The target is a BMC domain-containing protein from Bilophila.

Target sequence: MDTLGIVECRTIASGVSLTDAMLKAAPVDLLRAATVCSGWYLIFIAGDRDAVETSVALAAESGRGILGSYVLSNLSPQVLEALKKPSRAEPGDAVAIIEARYSSIGVAAADRAVKHAPVRLIRLVPGEGITGKSYFVLCGTVAAVEAGAEAAREMLGKHLVDAVVLAKPEEALLATLGK

Starting binder sequence: MLLKKVIIEYRGKTVLSVRLIYDDGVEIINHVPKGDKLDEDFLFALSIKAIKEAKENGIEIEVIRHPEENN

This is the structural model for those sequences.
Amino acid sequence: MDTLGIVECRTIASGVSLTDAMLKAAPVDLLRAATVCSGWYLIFIAGDRDAVETSVALAAESGRGILGSYVLSNLSPQVLEALKKPSRAEPGDAVAIIEARYSSIGVAAADRAVKHAPVRLIRLVPGEGITGKSYFVLCGTVAAVEAGAEAAREMLGKHLVDAVVLAKPEEALLATLGK
Amino acid sequence: MLLKKVIIEYRGKTVLSVRLIYDDGVEIINHVPKGDKLDEDFLFALSIKAIKEAKENGIEIEVIRHPEENN
């Protein structure tokens, strides 16, 4: 499992129908299927590359008025796990928070960070739609989170919204970042 | 630099998808909604900016064309 698929639908009825069709078309896991602001419908699936591409292609070719879709492949397992649920920082960890303009490039930037630095990805929020802002939280030593943030910044370029590194974050703050 | 290749897939004149391939092997595939233009105002802004970057920096752009469905 190394692939994430995202489909956004103009109507709830088409979104529910397409979710069912996508699950039937290939062996994928449903991570999210829900309404978002203004009544659009957002679908997240995960699985192996061929399975996710098959399901997303079915939706894209359906003629049911999707707003758009993304497939991200060759993702590290840590990214897919962080999408399922957040985890906690360790006492004494430094943290980095990176915010990105688009959902897809934000997920890709989180992946690059964990591939290029010895960090843990404790939270990954892909936003409320394909154009929604995303953010993620890295933890580890100061040097590790700085390296991870730099790797993410390089990929994001002008799509970087903001980034911060906290070398010695307060414990009360750490308790909120992994939720 | 980090973006390695862009693949644009057409059926006739209609853009079906834009695939972005990065140097670490991550791929992002955008499926273009109905309408065949790449428009800066819409959900595919990332793809439009990536195509522009590829043209400006000599990053490989591959085009795949399928015939119209009414052959």
């Amino acid at each position: 499992m190394d692939t994430l698929g995202i489909v956004e639908c103009r109507t709830i009825a088409s979104g529910v129908s397409l979710t069912d069709a996508m699950l039937k078309a290939a062996p994928v896991d449903l991570l999210r299927a829900a309404t978002v602001c203004s009544g659009w419908y957002l679908i997240f699936i995960a699985g192996d590359r061929d399975a996710v591409e098959t399901s997303v292609a079915l939706a894209a070719e359906s003629g049911r008025g999707i707003l758009g879709s993304y497939v991200l492949s060759n993702l590290s397992p840590q990214v897919l796990e962080a999408l399922k649920k957040p985890s906690r920082a360790e006492p004494g960890d430094a943290v980095a928070i990176i915010e990105a303009r688009y959902s897809s490039i934000g997920v890709a930037a989180a992946d690059r960070a964990v591939k290029h630095a010895p960090v843990r990805l404790i939270r990954l929020v892909p936003g409320e739609g394909i154009t929604g802002k995303s953010y993620f939280v890295l933890c580890g030593t100061v040097a590790a989170v700085e390296a991870g943030a730099e790797a993410a910044r390089e990929m994001l370029g002008k799509h970087l919204v903001d980034a911060v590194v906290l070398a010695k974050p307060e414990e009360a703050l750490l308790a909120t970042l992994g939720k | 630099m980090l973006l390695k290749k862009v693949i644009i897939e057409y059926r006739g004149k209609t853009v079906l998808s834009v695939r972005l391939i990065y140097d670490d092997g991550v791929e992002i595939i955008n499926h273009v909604p109905k309408g065949d233009k790449l428009d800066e105002d819409f959900l595919f802004a990332l793809s439009i900016k990536a195509i522009k970057e590829a043209k400006e920096n000599g990053i490989e752009i591959e085009v795949i064309r399928h015939p119209e469905e009414n052959n």

All structures and binding effects here are computed predictions, not experimental findings.

Is it bad news for binding if the binder has methionine in place of both Asp24 and Val26?

Yes, predicted binding is far worse. The binder's Asp24 forms a salt bridge with target Arg112, while its Val26, on the third strand, only grazes the target. The mutant cannot be placed reliably, and neither mutation can be blamed alone. The starting binder remains the parent sequence, the best design so far.

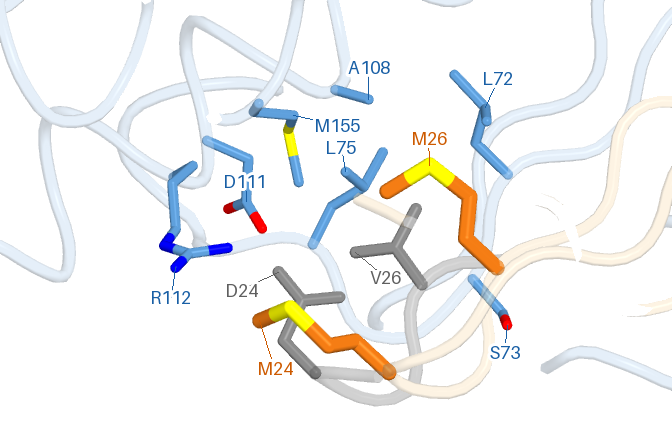
Methionine at binder positions 24 and 26 near target Asp111 and Arg112, with old side chains gray, new ones orange and target residues blue. Here and below, any dashes link polar atoms that lie close in one sampled model; the description keeps to bonds found in a majority of the models.

Is asparagine in place of Val26 tolerated without loss of affinity?

No, predicted affinity falls, and the mutation is dropped. Valine lies lightly against target residues including Ala108 and Lys115, whereas asparagine leaves the binding mode uncertain. A beta-branched side chain such as valine may help hold this strand in shape.

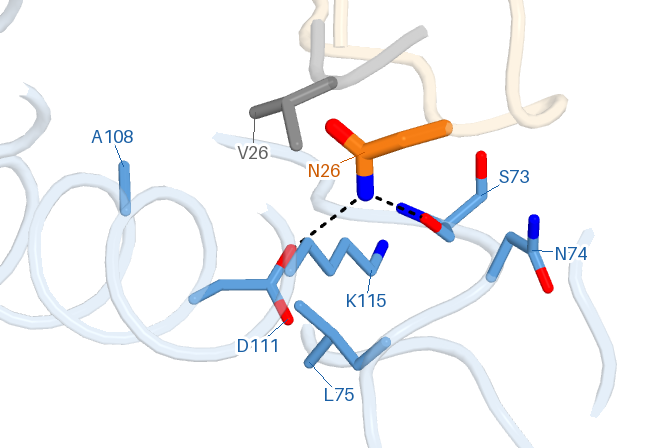
Asparagine in place of binder Val26, near target Asn74, Ala108 and Lys115.

Is valine in place of Ile29 expected to enhance or reduce affinity?

It is expected to enhance it, and valine joins the parent sequence. Both residues pair backbone to backbone with target Val71, but only isoleucine also packs against it. The contacts do not explain the gain.

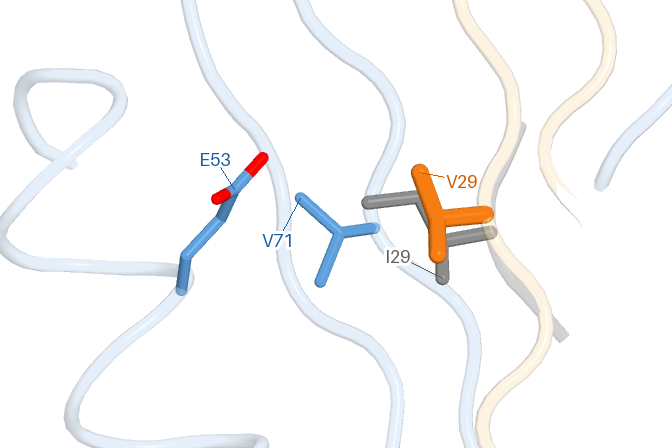
Valine in place of binder Ile29, beside target Glu53 and Val71.

Compared with the parent sequence, does a mutant with arginine in place of Thr14 and lysine in place of Asp36 bind better?

Yes, predicted binding improves, and both are kept. On the binder's second strand, threonine has no lasting partner, but arginine forms a salt bridge with target Glu61. In the loop, aspartate only brushes target Ile66, while lysine rests against target Leu67. Either longer side chain could account for the gain.

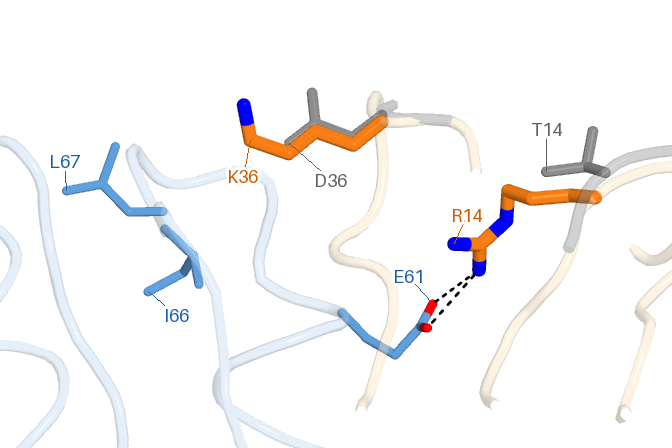
Arginine at binder position 14 and lysine at 36, with target Glu61, Ile66 and Leu67.

Is it true that threonine in place of Val26, glutamine in place of Glu27, tyrosine in place of His31 and arginine in place of Leu43 would impair recognition?

Not true; recognition is predicted to improve, and all four are carried forward. Threonine keeps the beta branch and hydrogen-bonds to target Lys115. Glutamine gives up a salt bridge to target Arg49 but preserves the backbone pairing with target Ser73. Tyrosine covers the target's Val56 and Ala60, as histidine does, and extends to its Ala57, Ser69 and Val71.

From the binder's helix, arginine retains leucine's contact with target Leu67 and adds a salt bridge to target Glu8 and a hydrogen bond to target Tyr70. Elsewhere, binder Asp24 gains a salt bridge to target Lys115, and binder Leu2 loses its contacts. No single mutation can take the credit.

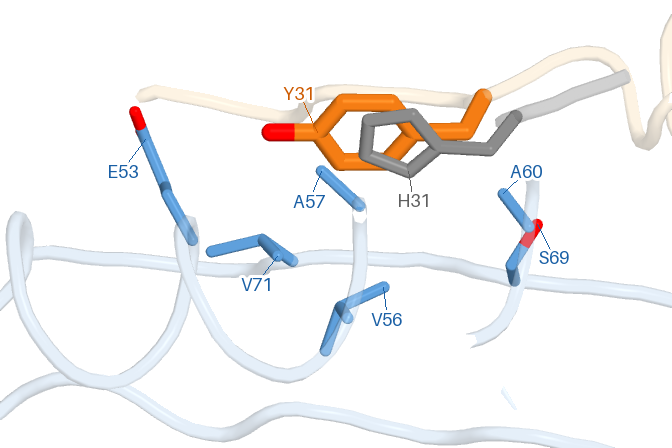
Tyrosine in place of binder His31, among target Val56, Ala57, Ala60 and Val71.

How would you characterise the effect of histidine in place of Met1 and tyrosine in place of Phe42?

Neutral: modelled binding is about the same, so the parent sequence stands. Histidine lies against target Arg112 and Lys115, just as methionine does. Tyrosine keeps phenylalanine's contacts with target Arg101 and Tyr102 but loses target His159.

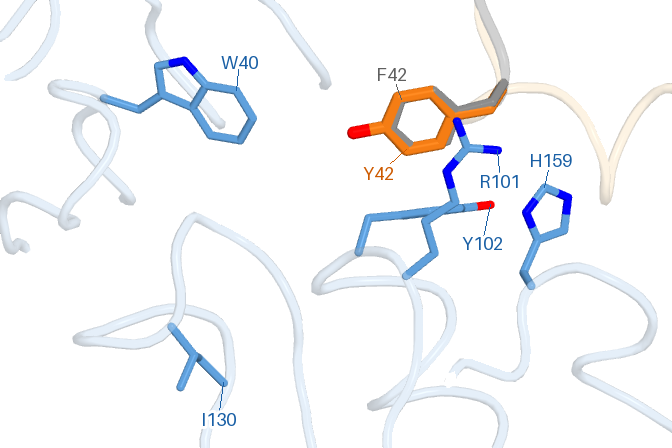
Tyrosine in place of binder Phe42, near target Arg101, Tyr102 and His159.

May I ask whether histidine in place of Arg19, with serine in place of Asn30, is bad news for binding?

Yes, binding is predicted to weaken, and neither is kept. Histidine loses arginine's salt bridge to target Glu53. Serine still touches target Tyr70, but binder Arg43 no longer hydrogen-bonds to that residue. The missing charge pair is a plausible cause, though it is not tested alone.

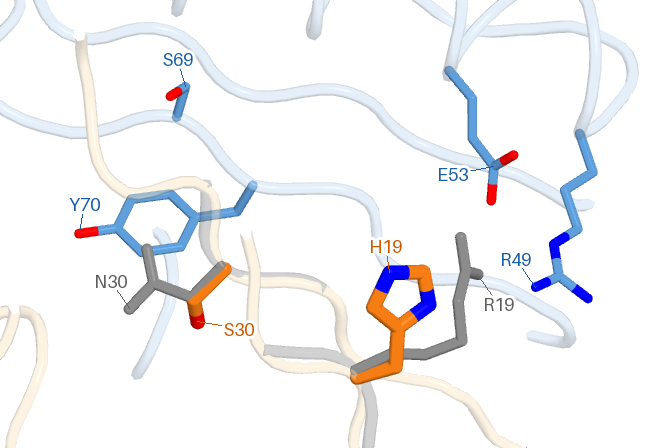
Histidine at binder position 19 and serine at 30, with target Glu53 and Tyr70.

Are phenylalanine in place of Tyr31, lysine in place of Pro33, valine in place of Phe42 and glutamate in place of Ala45 tolerated without loss of affinity?

No, computed affinity drops, and the mutant is set aside. The new ring at 31 gains target Glu53 but stops packing against target Ala60 and Ser69. Lysine, like proline, touches target Ile66, while the small valine loses target Arg101 and Tyr102. Glutamate gains a salt bridge to target Lys158, which may be too little to offset the lost packing.

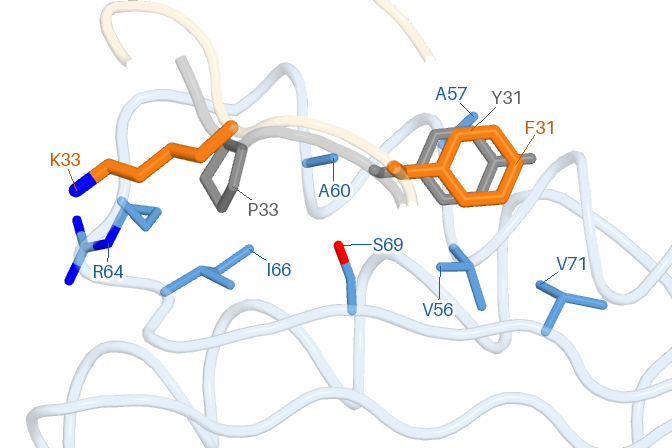
Phenylalanine at binder position 31 and lysine at 33, near target Val56, Ile66 and Val71.

Are glutamate in place of Gln27, histidine in place of Tyr31, tyrosine in place of Arg43 and lysine in place of Ala45 expected to enhance or reduce affinity?

They are expected to reduce it, and none is kept. Glutamate restores the salt bridge to target Arg49, but histidine covers less of the target, losing its Ala57, Ala60 and Val71. Tyrosine offers target Glu8 a hydrogen bond instead of a charge partner, and lysine loses alanine's contact with target His159.

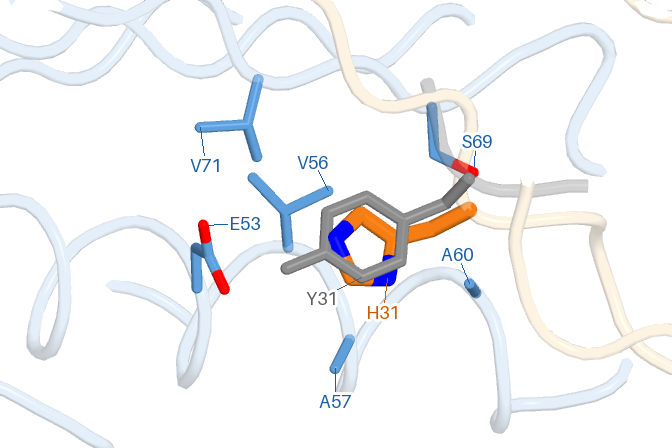
Histidine in place of binder Tyr31, near target Val56, Ala57, Ala60 and Ser69.

Compared with the parent sequence, does glutamate in place of Gln27 alone improve binding?

No, predicted binding is on a par, and glutamine stays. The backbone pairing with target Ser73 persists and the salt bridge to target Arg49 returns, perhaps offset by repulsion from nearby target Glu53. This suggests that the previous mutant's loss comes from its other mutations.

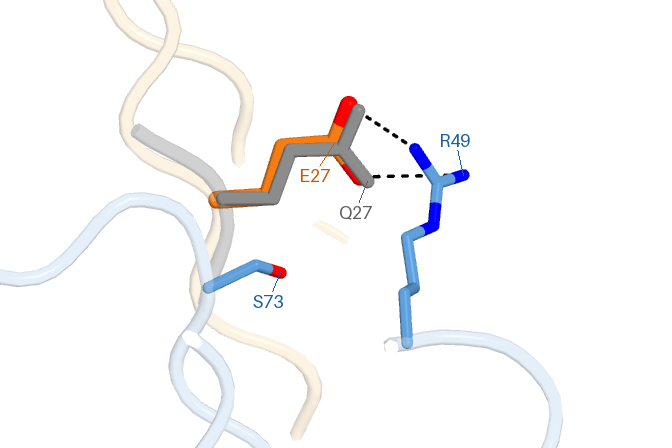
Glutamate in place of binder Gln27, with target Arg49 and Ser73.

Is it true that tyrosine in place of Asn30 and histidine in place of Ala45 would impair recognition?

Not true; modelled recognition improves, and both enter the parent sequence. Tyrosine lies against target Tyr70, as asparagine does, but offers an aromatic surface. Where alanine simply touches target His159, histidine packs against and hydrogen-bonds to both that residue and target Lys158. Either mutation, or both, may supply the gain.

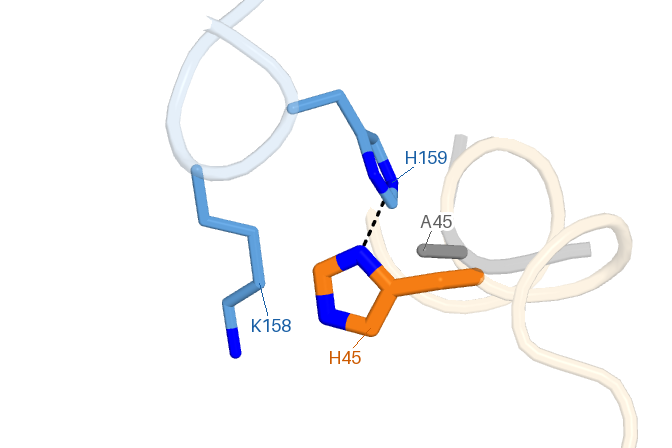
Histidine in place of binder Ala45, beside target Lys158 and His159.

What is the effect of glutamine in place of Lys34?

Unfavourable: predicted binding suffers greatly, so lysine stays. Both loop residues make a backbone hydrogen bond with target Ala60 and rest against target Glu61. Losing a positive charge beside that glutamate may matter, but the contacts do not explain so large a drop.

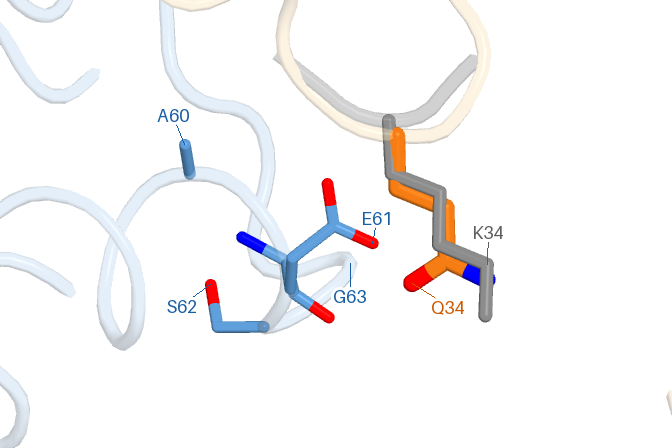
Glutamine in place of binder Lys34, near target Ala60 and Glu61.

Are aspartate in place of Gly25, phenylalanine in place of Val29 and leucine in place of both Tyr31 and Arg43 bad news for binding?

Yes, binding is predicted to decline, and the parent sequence is unchanged. Aspartate, like glycine, hardly meets the target, and phenylalanine adds packing against target Glu53 and Val71. Leucine at 31 gains target Ala60 but stops packing against target Glu53, Ser69 and Val71. Leucine at 43 gives up arginine's bonds to target Glu8 and Tyr70, a plausible part of the loss.

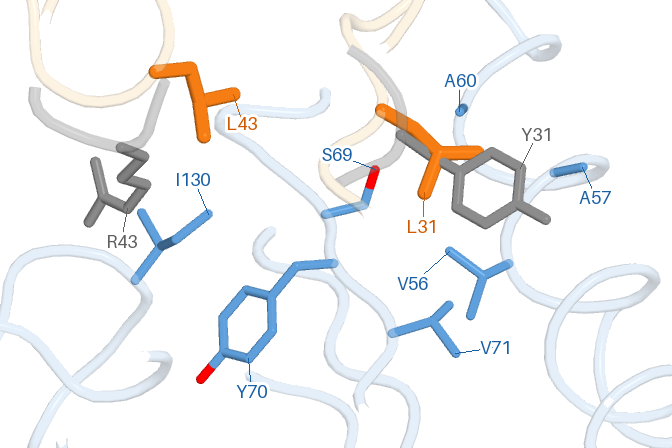
Leucine at binder positions 31 and 43, with target Val56, Ala60, Tyr70 and Ile130.

Is arginine in place of Lys34 tolerated without loss of affinity?

No, predicted affinity is lower, and lysine again stays. Arginine keeps the backbone bond to target Ala60 and even adds a salt bridge and a hydrogen bond to target Glu61. The contacts leave the loss unexplained, but positive charge alone seems insufficient here.

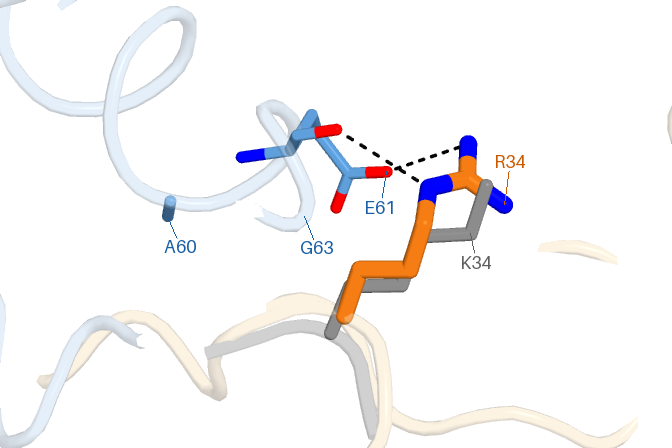
Arginine in place of binder Lys34, near target Ala60, Glu61 and Gly63.

Are isoleucine in place of Val29 and threonine in place of Tyr31 expected to enhance or reduce affinity?

They are expected to reduce it sharply, and both are dropped. The backbone pairing survives, and isoleucine regains packing against target Val71. Threonine touches target Ala60 and Ser69 but loses the ring's contacts with target Glu53, Val56, Ala57 and Val71. That probably hurts, although isoleucine also fares worse than valine in the earlier comparison.

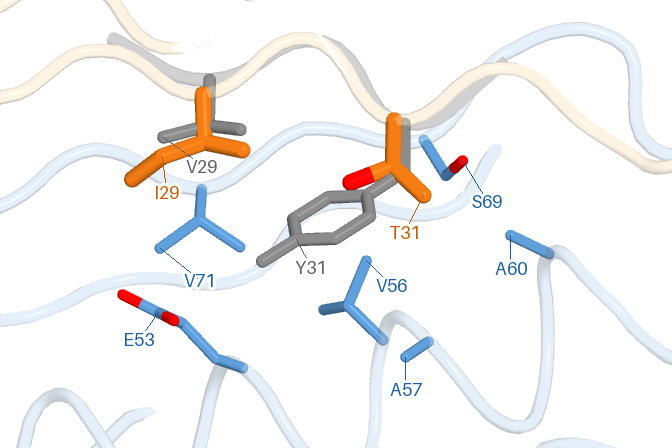
Isoleucine at binder position 29 and threonine at 31, near target Val56, Ala57 and Val71.

Which design is best overall?

It is the parent sequence that gains Tyr30 and His45, and it is predicted to bind far better than the start: MLLKKVIIEYRGKRVLSVRLIYDDGTQIVYYVPKGKKLDEDFRFHLSIKAIKEAKENGIEIEVIRHPEENN

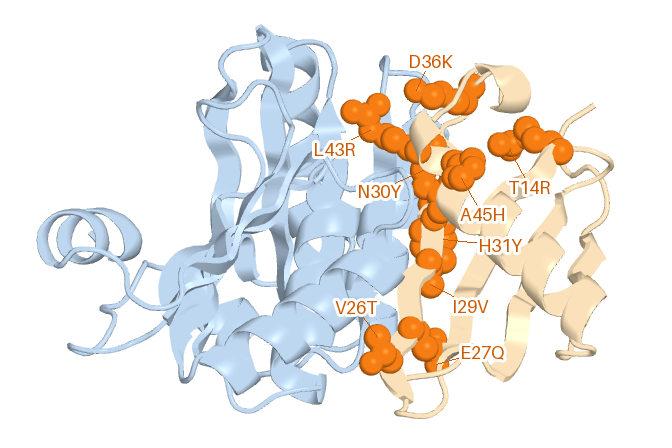
The final complex, with the target pale blue, the binder pale orange and side chains that differ from the start as orange spheres.

What does this target want from a binder?

The predictions favour a strand whose positions 27, 29 and 31 pair with the backbone of target Ser73, Val71 and Ser69. Along it, they prefer a beta-branched residue at 26, glutamine or glutamate at 27, a compact valine at 29, and tyrosine at 31 to cover the patch around target Val56.

Around that strand, they favour arginines at binder positions 14, 19 and 43, facing target Glu61, Glu53 and Glu8, and aspartate at 24 near target Lys115. The best design also has lysines at 34 and 36, and rings at 30, 42 and 45 against target Tyr70, Tyr102 and His159. Many of these preferences rest on grouped mutations.

The clearest things to avoid, by prediction, are asparagine at 26, isoleucine at 29, and glutamine or arginine at 34. Mutants that replace the binder's Tyr31 or Arg43 also consistently fare worse, even when they add contacts elsewhere.